The target is the ATP synthase F1 subunit epsilon from Chloroflexota.

Target sequence: MMADLPERMVLEVVTPEGVVLREKARELLVEASDGWIGILPGHAPLIARLKGGVLEYEGDDGRRHVTIGEGTLKVRPEKVTVLTRTAILR

Starting minibinder sequence: MLVKKAGKYSSFGKKSPPPALRAILEIDEKDLEKILKKLKKIYEKYIENEKEIKKEYAKVVLKVFKKYGIEYDDYELEMTVRYFVFYIKRILSE

This is the structural model for those sequences.
């Protein structure tokens, strides 16, 4: 018996200048200080500190990469927010 | 080893997985390797049929939960299956 959980989550990447990315994602993989964190839709609430590195997500248009600085990863079942000083979209 | 490859794409036991998945990931490494090999074969058999892959993965995961006495609810079953699909996809894409 399986739960009815979301198939996609909203990914927001926010800098002091505003929201630089807001897209729906099926998978998120983000580099953290002691390894990679994989976030899938439905994931329970989680807050983690980020030291900077690569954020990879799978969206409707395929896999994308963002280089981010230090910050905070805030996870909810349907939404992930990355608060970071800088973000370079690739 | 598939266990090492899966660890590359997840923070095993640290931040992300639900408690039931974490319990599976902490079993004897040789047993976990056997589970991952079985899941990989299932993925390869049903490639591009995610619905069938999830159905077959749920069967495997339920047997593992019972074998190791791991408590779970519907949420934990669904998320455990989602994470194993994710792990196997990453292993195959390297």
């Amino acid at each position: 018996m399986m739960a009815d959980l979301p198939e996609r989550m909203v990914l927001e990447v926010v800098t002091p200048e505003g929201v630089v990315l807001r897209e729906k994602a099926r998978e998120l993989l983000v580099e953290a200080s002691d390894g990679w964190i994989g976030i899938l839709p439905g994931h329970a609430p989680l807050i983690a500190r980020l030291k900077g590195g690569v954020l990879e997500y799978e969206g409707d248009d395929g896999r994308r990469h963002v280089t981010i600085g230090e910050g905070t990863l805030k996870v909810r079942p349907e939404k992930v927010t990355v608060l970071t000083r800088t973000a370079i979209l690739r | 080893m598939l266990v090492k490859k899966a660890g590359k794409y997840s923070s095993f036991g640290k931040k992300s997985p639900p408690p039931a998945l974490r319990a599976i990931l902490e079993i004897d490494e040789k047993d976990l390797e056997k589970i991952l090999k079985k899941l990989k074969k299932i993925y390869e058999k049903y490639i591009e049929n995610e619905k069938e892959i999830k159905k077959e993965y749920a069967k495997v995961v339920l047997k593992v939960f019972k074998k190791y006495g791991i408590e779970y609810d519907d949420y934990e079953l669904e998320m455990t299956v989602r994470y194993f699909v994710f792990y196997i996809k990453r292993i195959l894409s390297e």

Every complex here is a model, and every binding outcome is predicted from those models rather than measured.

## Variant 1

The starting binder, our first reference, takes two swaps: lysine 15 to arginine and arginine 82 to phenylalanine. Lys15 rests against target Leu46. Arg82 hydrogen-bonds to the backbone of target Leu5, Pro6 and Pro41 and forms a salt bridge with Glu7.

Predicted affinity is greatly reduced, and no reliable complex emerges. Phenylalanine cannot supply arginine's polar bonds, a likely cause, though the swaps are not separated.

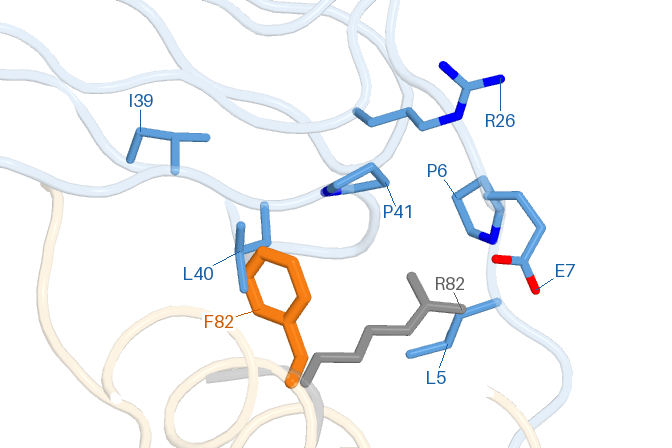
Arginine 82 to phenylalanine, overlaid on the earlier pose near target Leu5, Pro6, Glu7 and Pro41, with the old side chain gray, the new one orange and target residues blue. Only one of the repeated predictions is pictured each time, with dashes for its possible hydrogen bonds; the description keeps to bonds found in a majority of the models.

## Variant 2

The swaps are glutamate 78 to leucine and methionine 79 to arginine. Both original residues touch target Leu5; Glu78 also meets Met2, and Met79 meets Gly42.

With these in the sequence, affinity is expected to be far lower. The binder has no dependable placement, perhaps because arginine brings charge into a nonpolar contact.

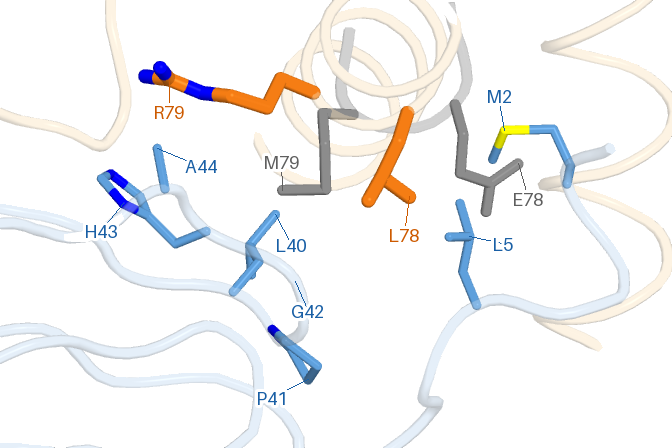
Glutamate 78 to leucine and methionine 79 to arginine, near target Met2, Leu5 and Gly42.

## Variant 3

This variant combines serine 11 to leucine, lysine 54 to arginine and tyrosine 83 to phenylalanine. Ser11 grazes target Trp36 and Ile37, and Lys54 grazes Glu7. Tyr83 hydrogen-bonds to the target's Gly38 backbone and lies against Leu40 and His43.

The swaps are predicted to make it bind much worse, leaving its position uncertain. Tyr83 has the most contacts to lose, making it the leading suspect.

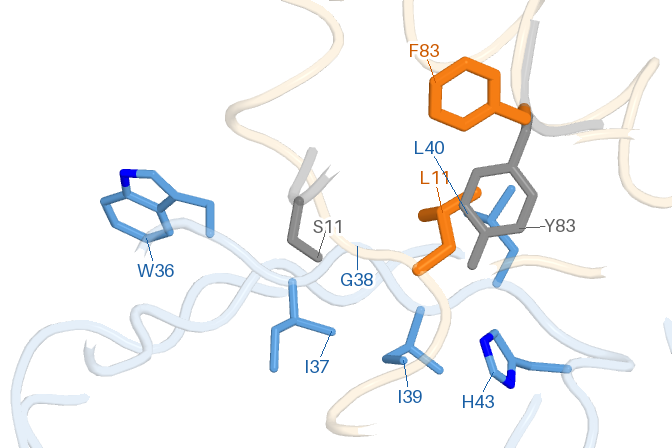
Serine 11 to leucine and tyrosine 83 to phenylalanine, overlaid on the earlier pose near target Trp36, Ile37 and Gly38.

## Variant 4

Here we have glutamate 78 to arginine, methionine 79 to lysine and phenylalanine 86 to tyrosine. Glu78 and Met79 touch target Leu5, while Phe86 covers target Glu27, Leu29, Gly38 and Leu40.

The variant is predicted to be strongly affinity-lowering, without a trustworthy complex. Two positive side chains and a hydroxyl may be too polar for these largely greasy patches.

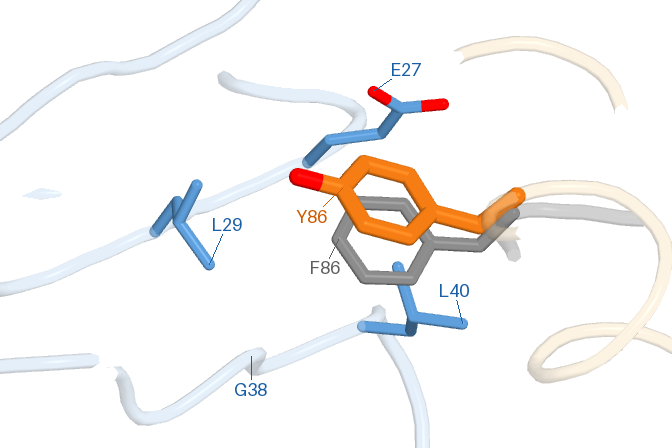
Phenylalanine 86 to tyrosine, overlaid on the earlier pose near target Glu27, Leu29, Gly38 and Leu40.

## Variant 5

Tyrosine 83 to phenylalanine now comes alone, removing the hydroxyl from the ring that bonds to target Gly38.

Computed affinity turns out far lower, and the model finds no convincing arrangement. Keeping the rigid ring while losing its hydrogen bond, with nothing in return, probably explains this.

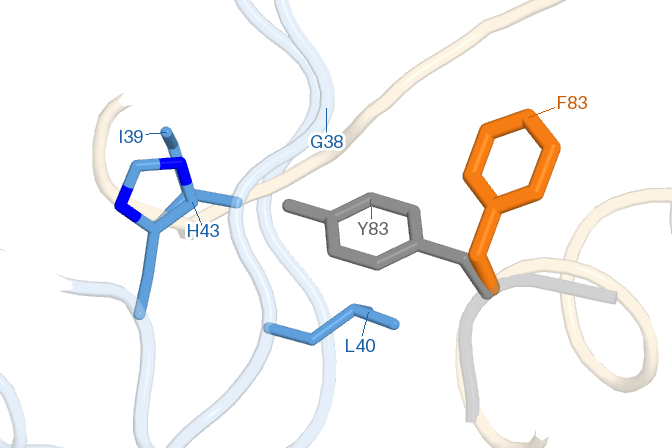
Tyrosine 83 to phenylalanine, overlaid on the earlier pose near target Gly38, Leu40 and His43.

## Variant 6

The swaps are phenylalanine 12 to glutamate and proline 17 to leucine. Phe12 has no lasting target contact, and Pro17 only brushes target His43.

Predicted affinity improves, and this becomes the reference. Glu12 lightly meets target Asp34, Leu46, Ile47 and Ala48, while Leu17 has no regular partner. Binder Ser16 gains a hydrogen bond to target His43 and contact with Leu46, so the benefit may come from repositioning this segment.

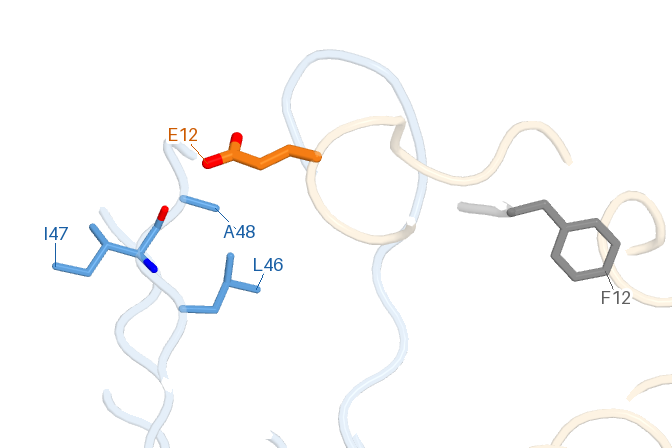
Phenylalanine 12 to glutamate, with the old binder overlaid on the new pose near target Leu46, Ile47 and Ala48.

## Variant 7

Next come serine 10 to aspartate, serine 11 to glycine and glutamate 78 to lysine. In the reference, both serines hydrogen-bond to target Asp34, and Ser10 pairs backbones with Trp36. Glu78 touches target Met2 and Leu5.

With these swaps, modeled affinity is lower. Gly11 takes up backbone bonding to target Trp36 and Lys78 gains a salt bridge with Asp4, but Asp10 only skims Trp36. Losing the bonds to Asp34 plausibly outweighs the gains.

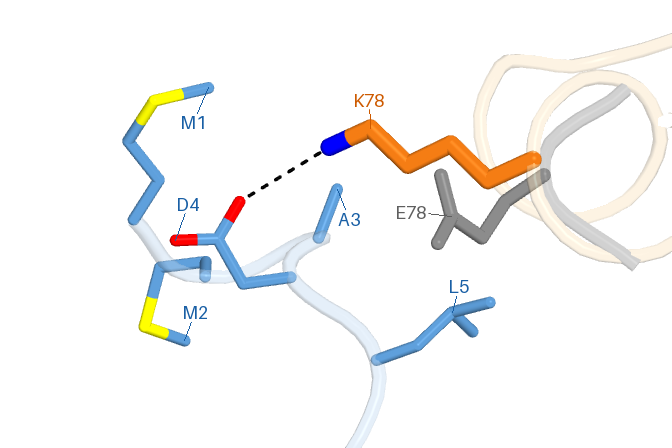
Glutamate 78 to lysine, near target Met2, Asp4 and Leu5.

## Variant 8

We swap aspartate 74 to glutamate, glutamate 78 to asparagine and tyrosine 83 to phenylalanine. Asp74 lies along target Met1 to Ala3, pairing backbones with Ala3. Glu78 touches target Met2 and Leu5, and Tyr83 bonds to Gly38.

The swaps make the design bind far worse in the model. Glu74 and Phe83 make only glancing contacts, Asn78 keeps just target Leu5, and binder Ala58, Leu77 and Val81 lose target Met2. Two separate patches appear to loosen together.

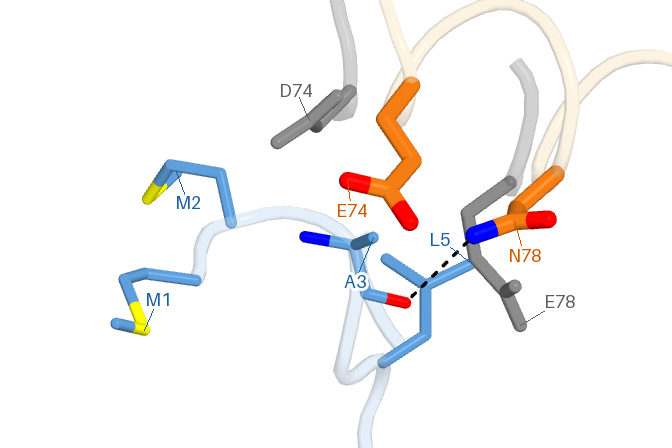
Aspartate 74 to glutamate and glutamate 78 to asparagine, near target Met1, Met2, Ala3 and Leu5.

## Variant 9

The swaps are serine 10, lysine 45 and lysine 54, each to glutamate. Ser10 bonds to target Asp34 and Trp36, Lys45 has no consistent partner, and Lys54 forms a salt bridge with target Glu7.

The variant is computed to be sharply affinity-lowering, with no credible docking. Repulsion is a reasonable guess, since positions 10 and 54 both face target acids.

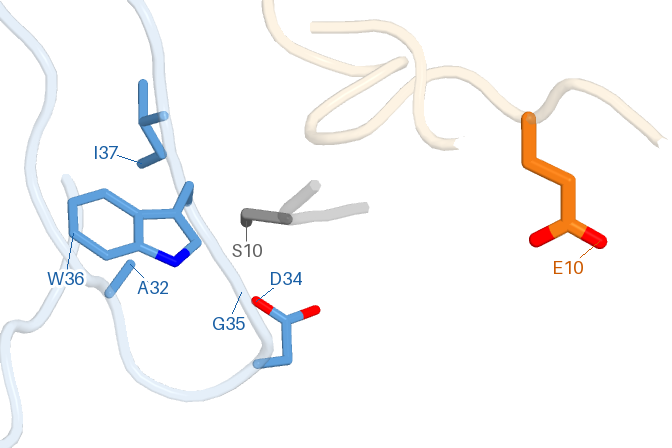
Serine 10 to glutamate, overlaid on the earlier pose near target Asp34, Trp36 and Ile37.

## Variant 10

This variant carries tyrosine 9 to valine, aspartate 74 to phenylalanine and tyrosine 83 to glutamine. The original residues touch target Trp36, Met1 to Ala3, and Gly38 with Leu40, respectively.

Expected affinity turns out much lower, and the complex is poorly defined. Three contact sites change at once, so the cause stays open.

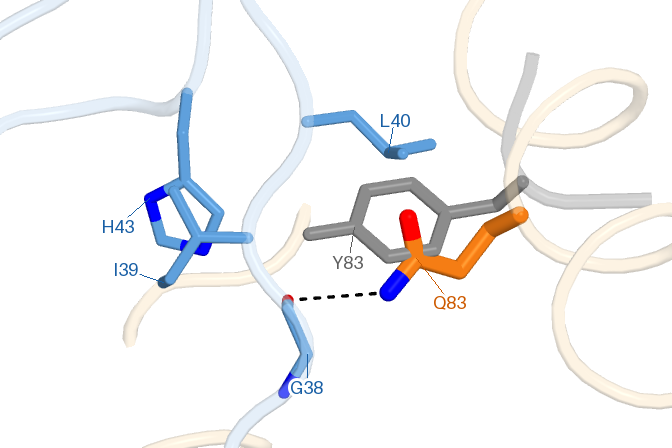
Tyrosine 83 to glutamine, near target Gly38, Leu40 and His43.

## Variant 11

The single swap is lysine 89 to leucine. Lys89 forms a salt bridge with target Glu27.

Predicted affinity is greatly reduced, and the binder finds no reliable seat. Leucine cannot pair with a carboxylate, which suggests that this salt bridge helps anchor the helix.

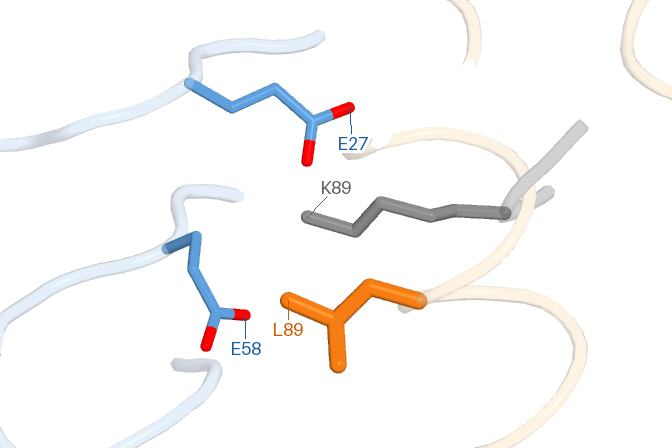
Lysine 89 to leucine, near target Glu27 and Glu58.

## Variant 12

Tyrosine 83 to phenylalanine returns alone, now in the reference from variant 6. Tyr83 bonds to target Gly38 and leans on Leu40.

With this swap, affinity is expected to be far lower. Phe83 hardly reaches target Leu40, and binder Asp74 loses its backbone bond to target Ala3. The uncompensated loss of one hydrogen bond seems to disturb the helix well beyond the swap.

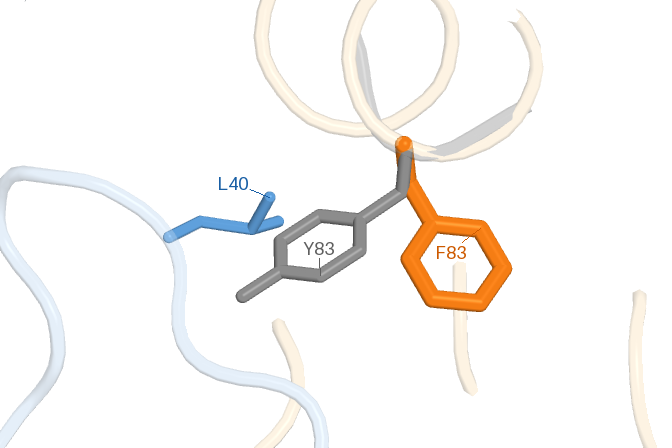
Tyrosine 83 to phenylalanine, with the old binder overlaid on the new pose near target Leu40.

## Variant 13

The swaps are serine 10 to glutamate, serine 11 to aspartate and glycine 13 to phenylalanine. Both serines bond to target Asp34, while Gly13 just brushes Ile37.

These are predicted to make the design bind worse. Phe13 gains packing against target Ile37, Ile39 and Leu46, but Glu10 bonds to Ser33 instead, and Asp11 has no stable contact. Acids again seem ill suited beside target Asp34.

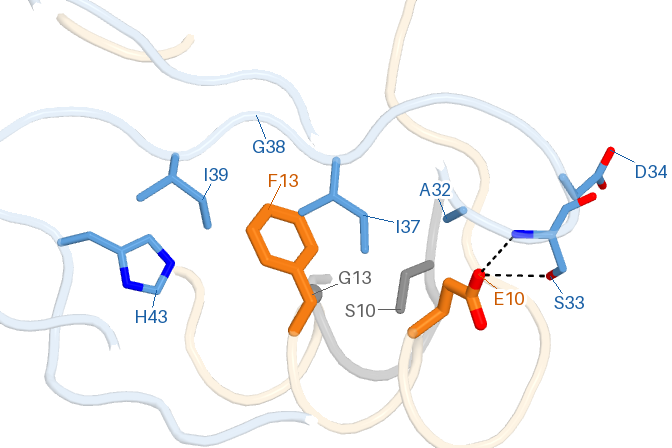
Serine 10 to glutamate and glycine 13 to phenylalanine, near target Ser33, Asp34, Ile37 and Ile39.

## Variant 14

Consider tyrosine 75 to lysine with arginine 82 to glutamate. Tyr75 touches target Leu5 and bonds to the backbone of Gly42 and Ala44. Arg82 bonds to the target backbone and pairs with Glu7.

The variant is predicted to be strongly affinity-lowering, with no settled complex. Either swap could be responsible, as one removes a bonded ring and the other reverses a complementary charge.

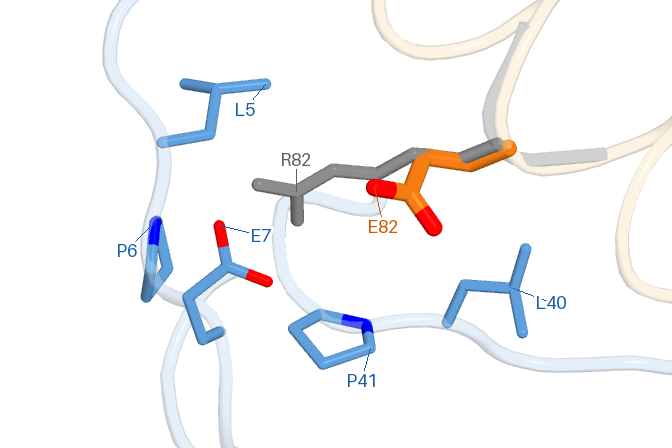
Arginine 82 to glutamate, overlaid on the earlier pose near target Leu5, Pro6, Glu7 and Pro41.

## Variant 15

Lysine 54 to arginine comes alone. Lys54 forms a salt bridge with target Glu7.

Computed affinity turns out higher, making this the reference. Arg54 keeps the bridge, and its guanidinium group may suit the carboxylate better. Binder Tyr83 gains a bond to the target's Leu40 backbone and Phe86 gains contact with Leu29, although binder Arg82 loses its bond to target Pro41. This swap is therefore an unlikely culprit in variant 3.

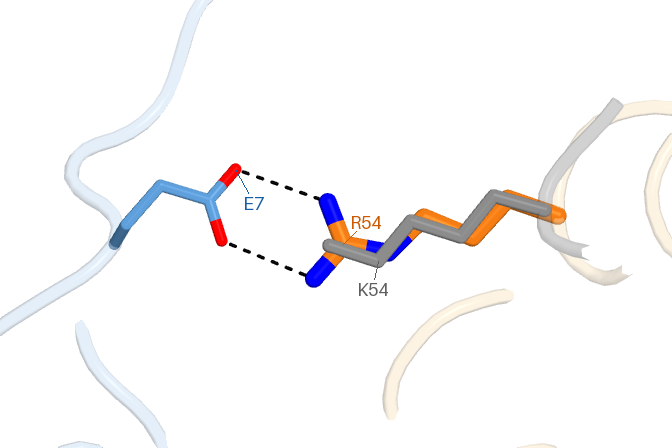
Lysine 54 to arginine, beside target Glu7.

## Variant 16

The swaps are aspartate 74 to leucine, tyrosine 83 to phenylalanine and arginine 90 to leucine. Asp74 pairs backbones with target Ala3, and Tyr83 bonds to Gly38 and Leu40. Arg90 touches target Leu29 and forms salt bridges with Glu27 and Glu56.

Predicted affinity is much reduced. Leu74 packs along target Met1 to Ala3 and Leu90 keeps Leu29, but Phe83 scarcely meets Leu40. All three lose their polar bonds, and Phe83, already costly alone, may be explanation enough.

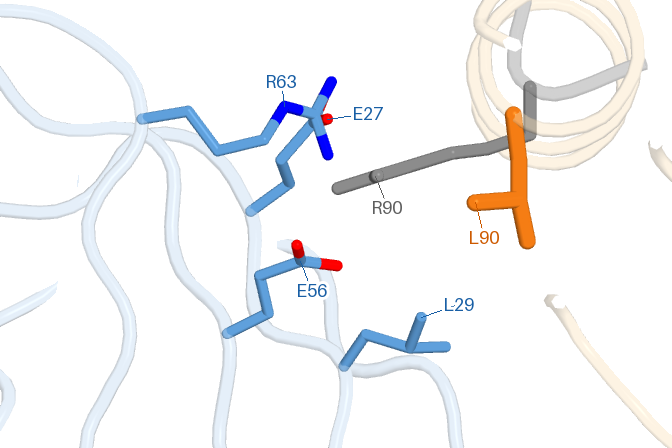
Arginine 90 to leucine, near target Glu27, Leu29, Glu56 and Arg63.

## Variant 17

We swap glutamate 12 to glutamine and leucine 77 to asparagine. Glu12 now touches target Ala32 and Ile37 and bonds to Ser33, close to the like charge of Asp34. Leu77 rests on target Met2.

With these swaps, modeled affinity is far lower and the placement doubtful. Glutamine can still hydrogen-bond, so losing the hydrophobic Leu77 is the likelier, though unproven, cause.

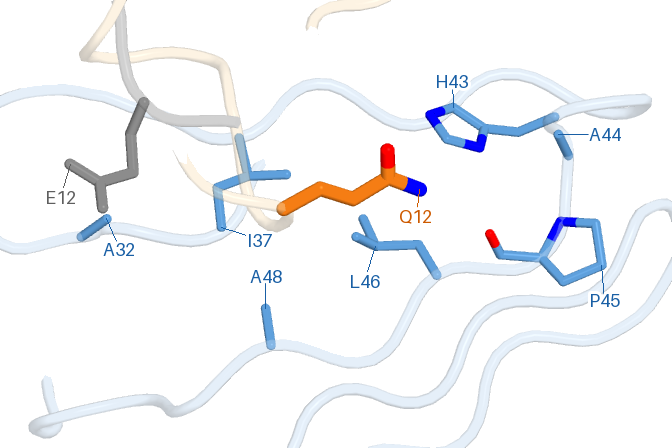
Glutamate 12 to glutamine, overlaid on the earlier pose near target Ala32, Ile37 and Leu46.

## Variant 18

Glutamate 78 to aspartate shortens a side chain that touches target Met2 and Leu5.

The swap is predicted to make the design bind about as well as before, and the reference keeps Glu78. Asp78 retains both contacts and adds target Ala3. Binder Ala6 and Gly7 gain bonds to target Trp36, while Tyr83 loses its bond to Gly38, so gains and losses may cancel.

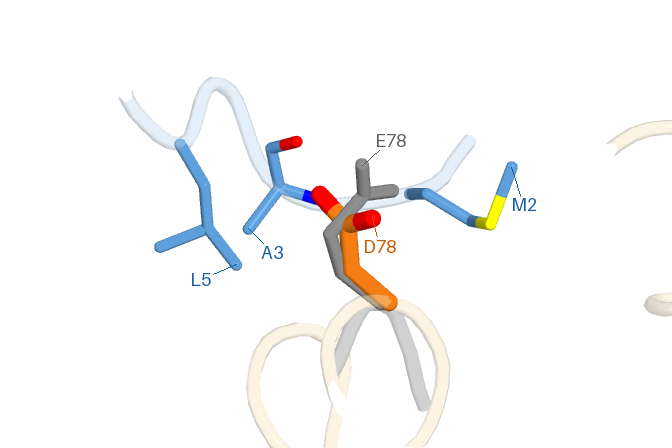
Glutamate 78 to aspartate, near target Met2, Ala3 and Leu5.

## Variant 19

The swaps are glycine 13 to alanine, lysine 67 to glutamate and tyrosine 83 to methionine. Neither Gly13 nor Lys67 holds a regular target contact. Tyr83 packs against target Gly38 and Leu40 and bonds to their backbone.

The variant is predicted to be affinity-enhancing and becomes the reference. Ala13 nestles against target Ile37 and Leu46, Met83 packs against Leu40, and Glu67 remains without a partner. Binder Ala6 and Gly7 gain bonds to target Trp36, and Lys8 to Asp34.

The hydrogen bonds of Tyr83 are thus dispensable here. Flexible methionine may fit where phenylalanine does not, or the new contacts may compensate; no swap can take the credit alone.

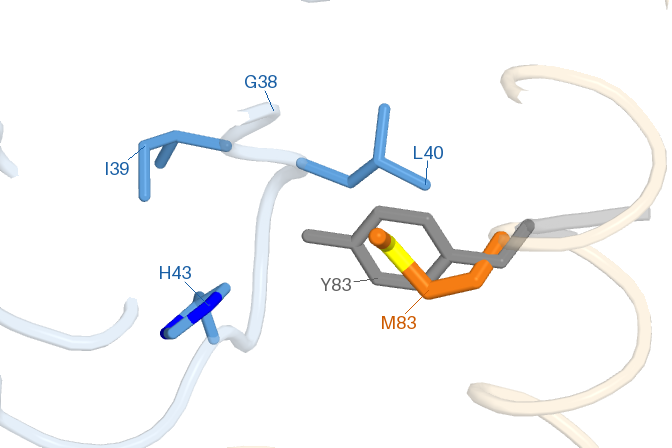
Tyrosine 83 to methionine, near target Gly38, Leu40 and His43.

## What the target wants

Variant 19 is the best design overall, with a confidently modeled interface and far better predicted binding than the start. It carries Glu12, Ala13, Leu17, Arg54, Glu67 and Met83.

Final sequence: MLVKKAGKYSSEAKKSLPPALRAILEIDEKDLEKILKKLKKIYEKYIENEKEIRKEYAKVVLKVFKEYGIEYDDYELEMTVRMFVFYIKRILSE

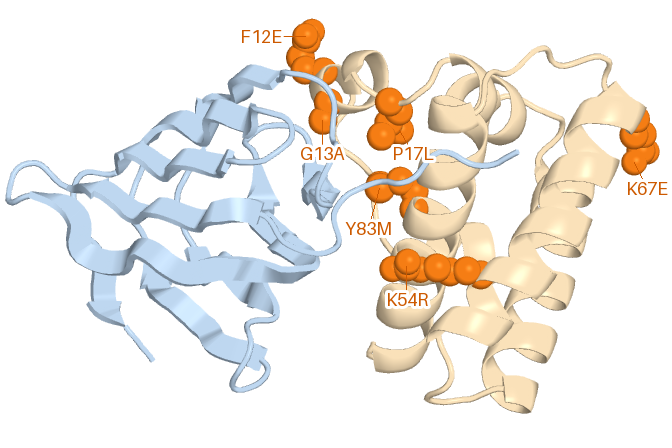
The final complex, with the target pale blue, the binder pale orange and side chains that differ from the start as orange spheres.

The predictions favor two gripping regions. Binder residues 6 to 13 follow target Asp34 to Gly38, largely through backbone hydrogen bonds. Small, neutral serines suit positions 10 and 11, and alanine at 13 fits against target Ile37 and Leu46.

The binder helix spanning 74 to 90 supplies most of the rest. Favored here are Asp74 by target Ala3, Tyr75 for backbone bonds to target Gly42 and Ala44, and hydrophobic Leu77, Met79 and Phe86 against target Met2, Leu5, Leu29 and Leu40. Position 78 accepts either acid. Position 83 takes tyrosine or, alongside its companion swaps, methionine. Positive charges should face the target's acids, with Arg54 and Arg82 at Glu7 and Lys89 at Glu27.

The clearest things to avoid, each tested alone, are phenylalanine at 83 and leucine at 89. Combined swaps also argue, less firmly, against acids at 10, 11, 54 or 82, positive charge at 79 and a polar residue at 77.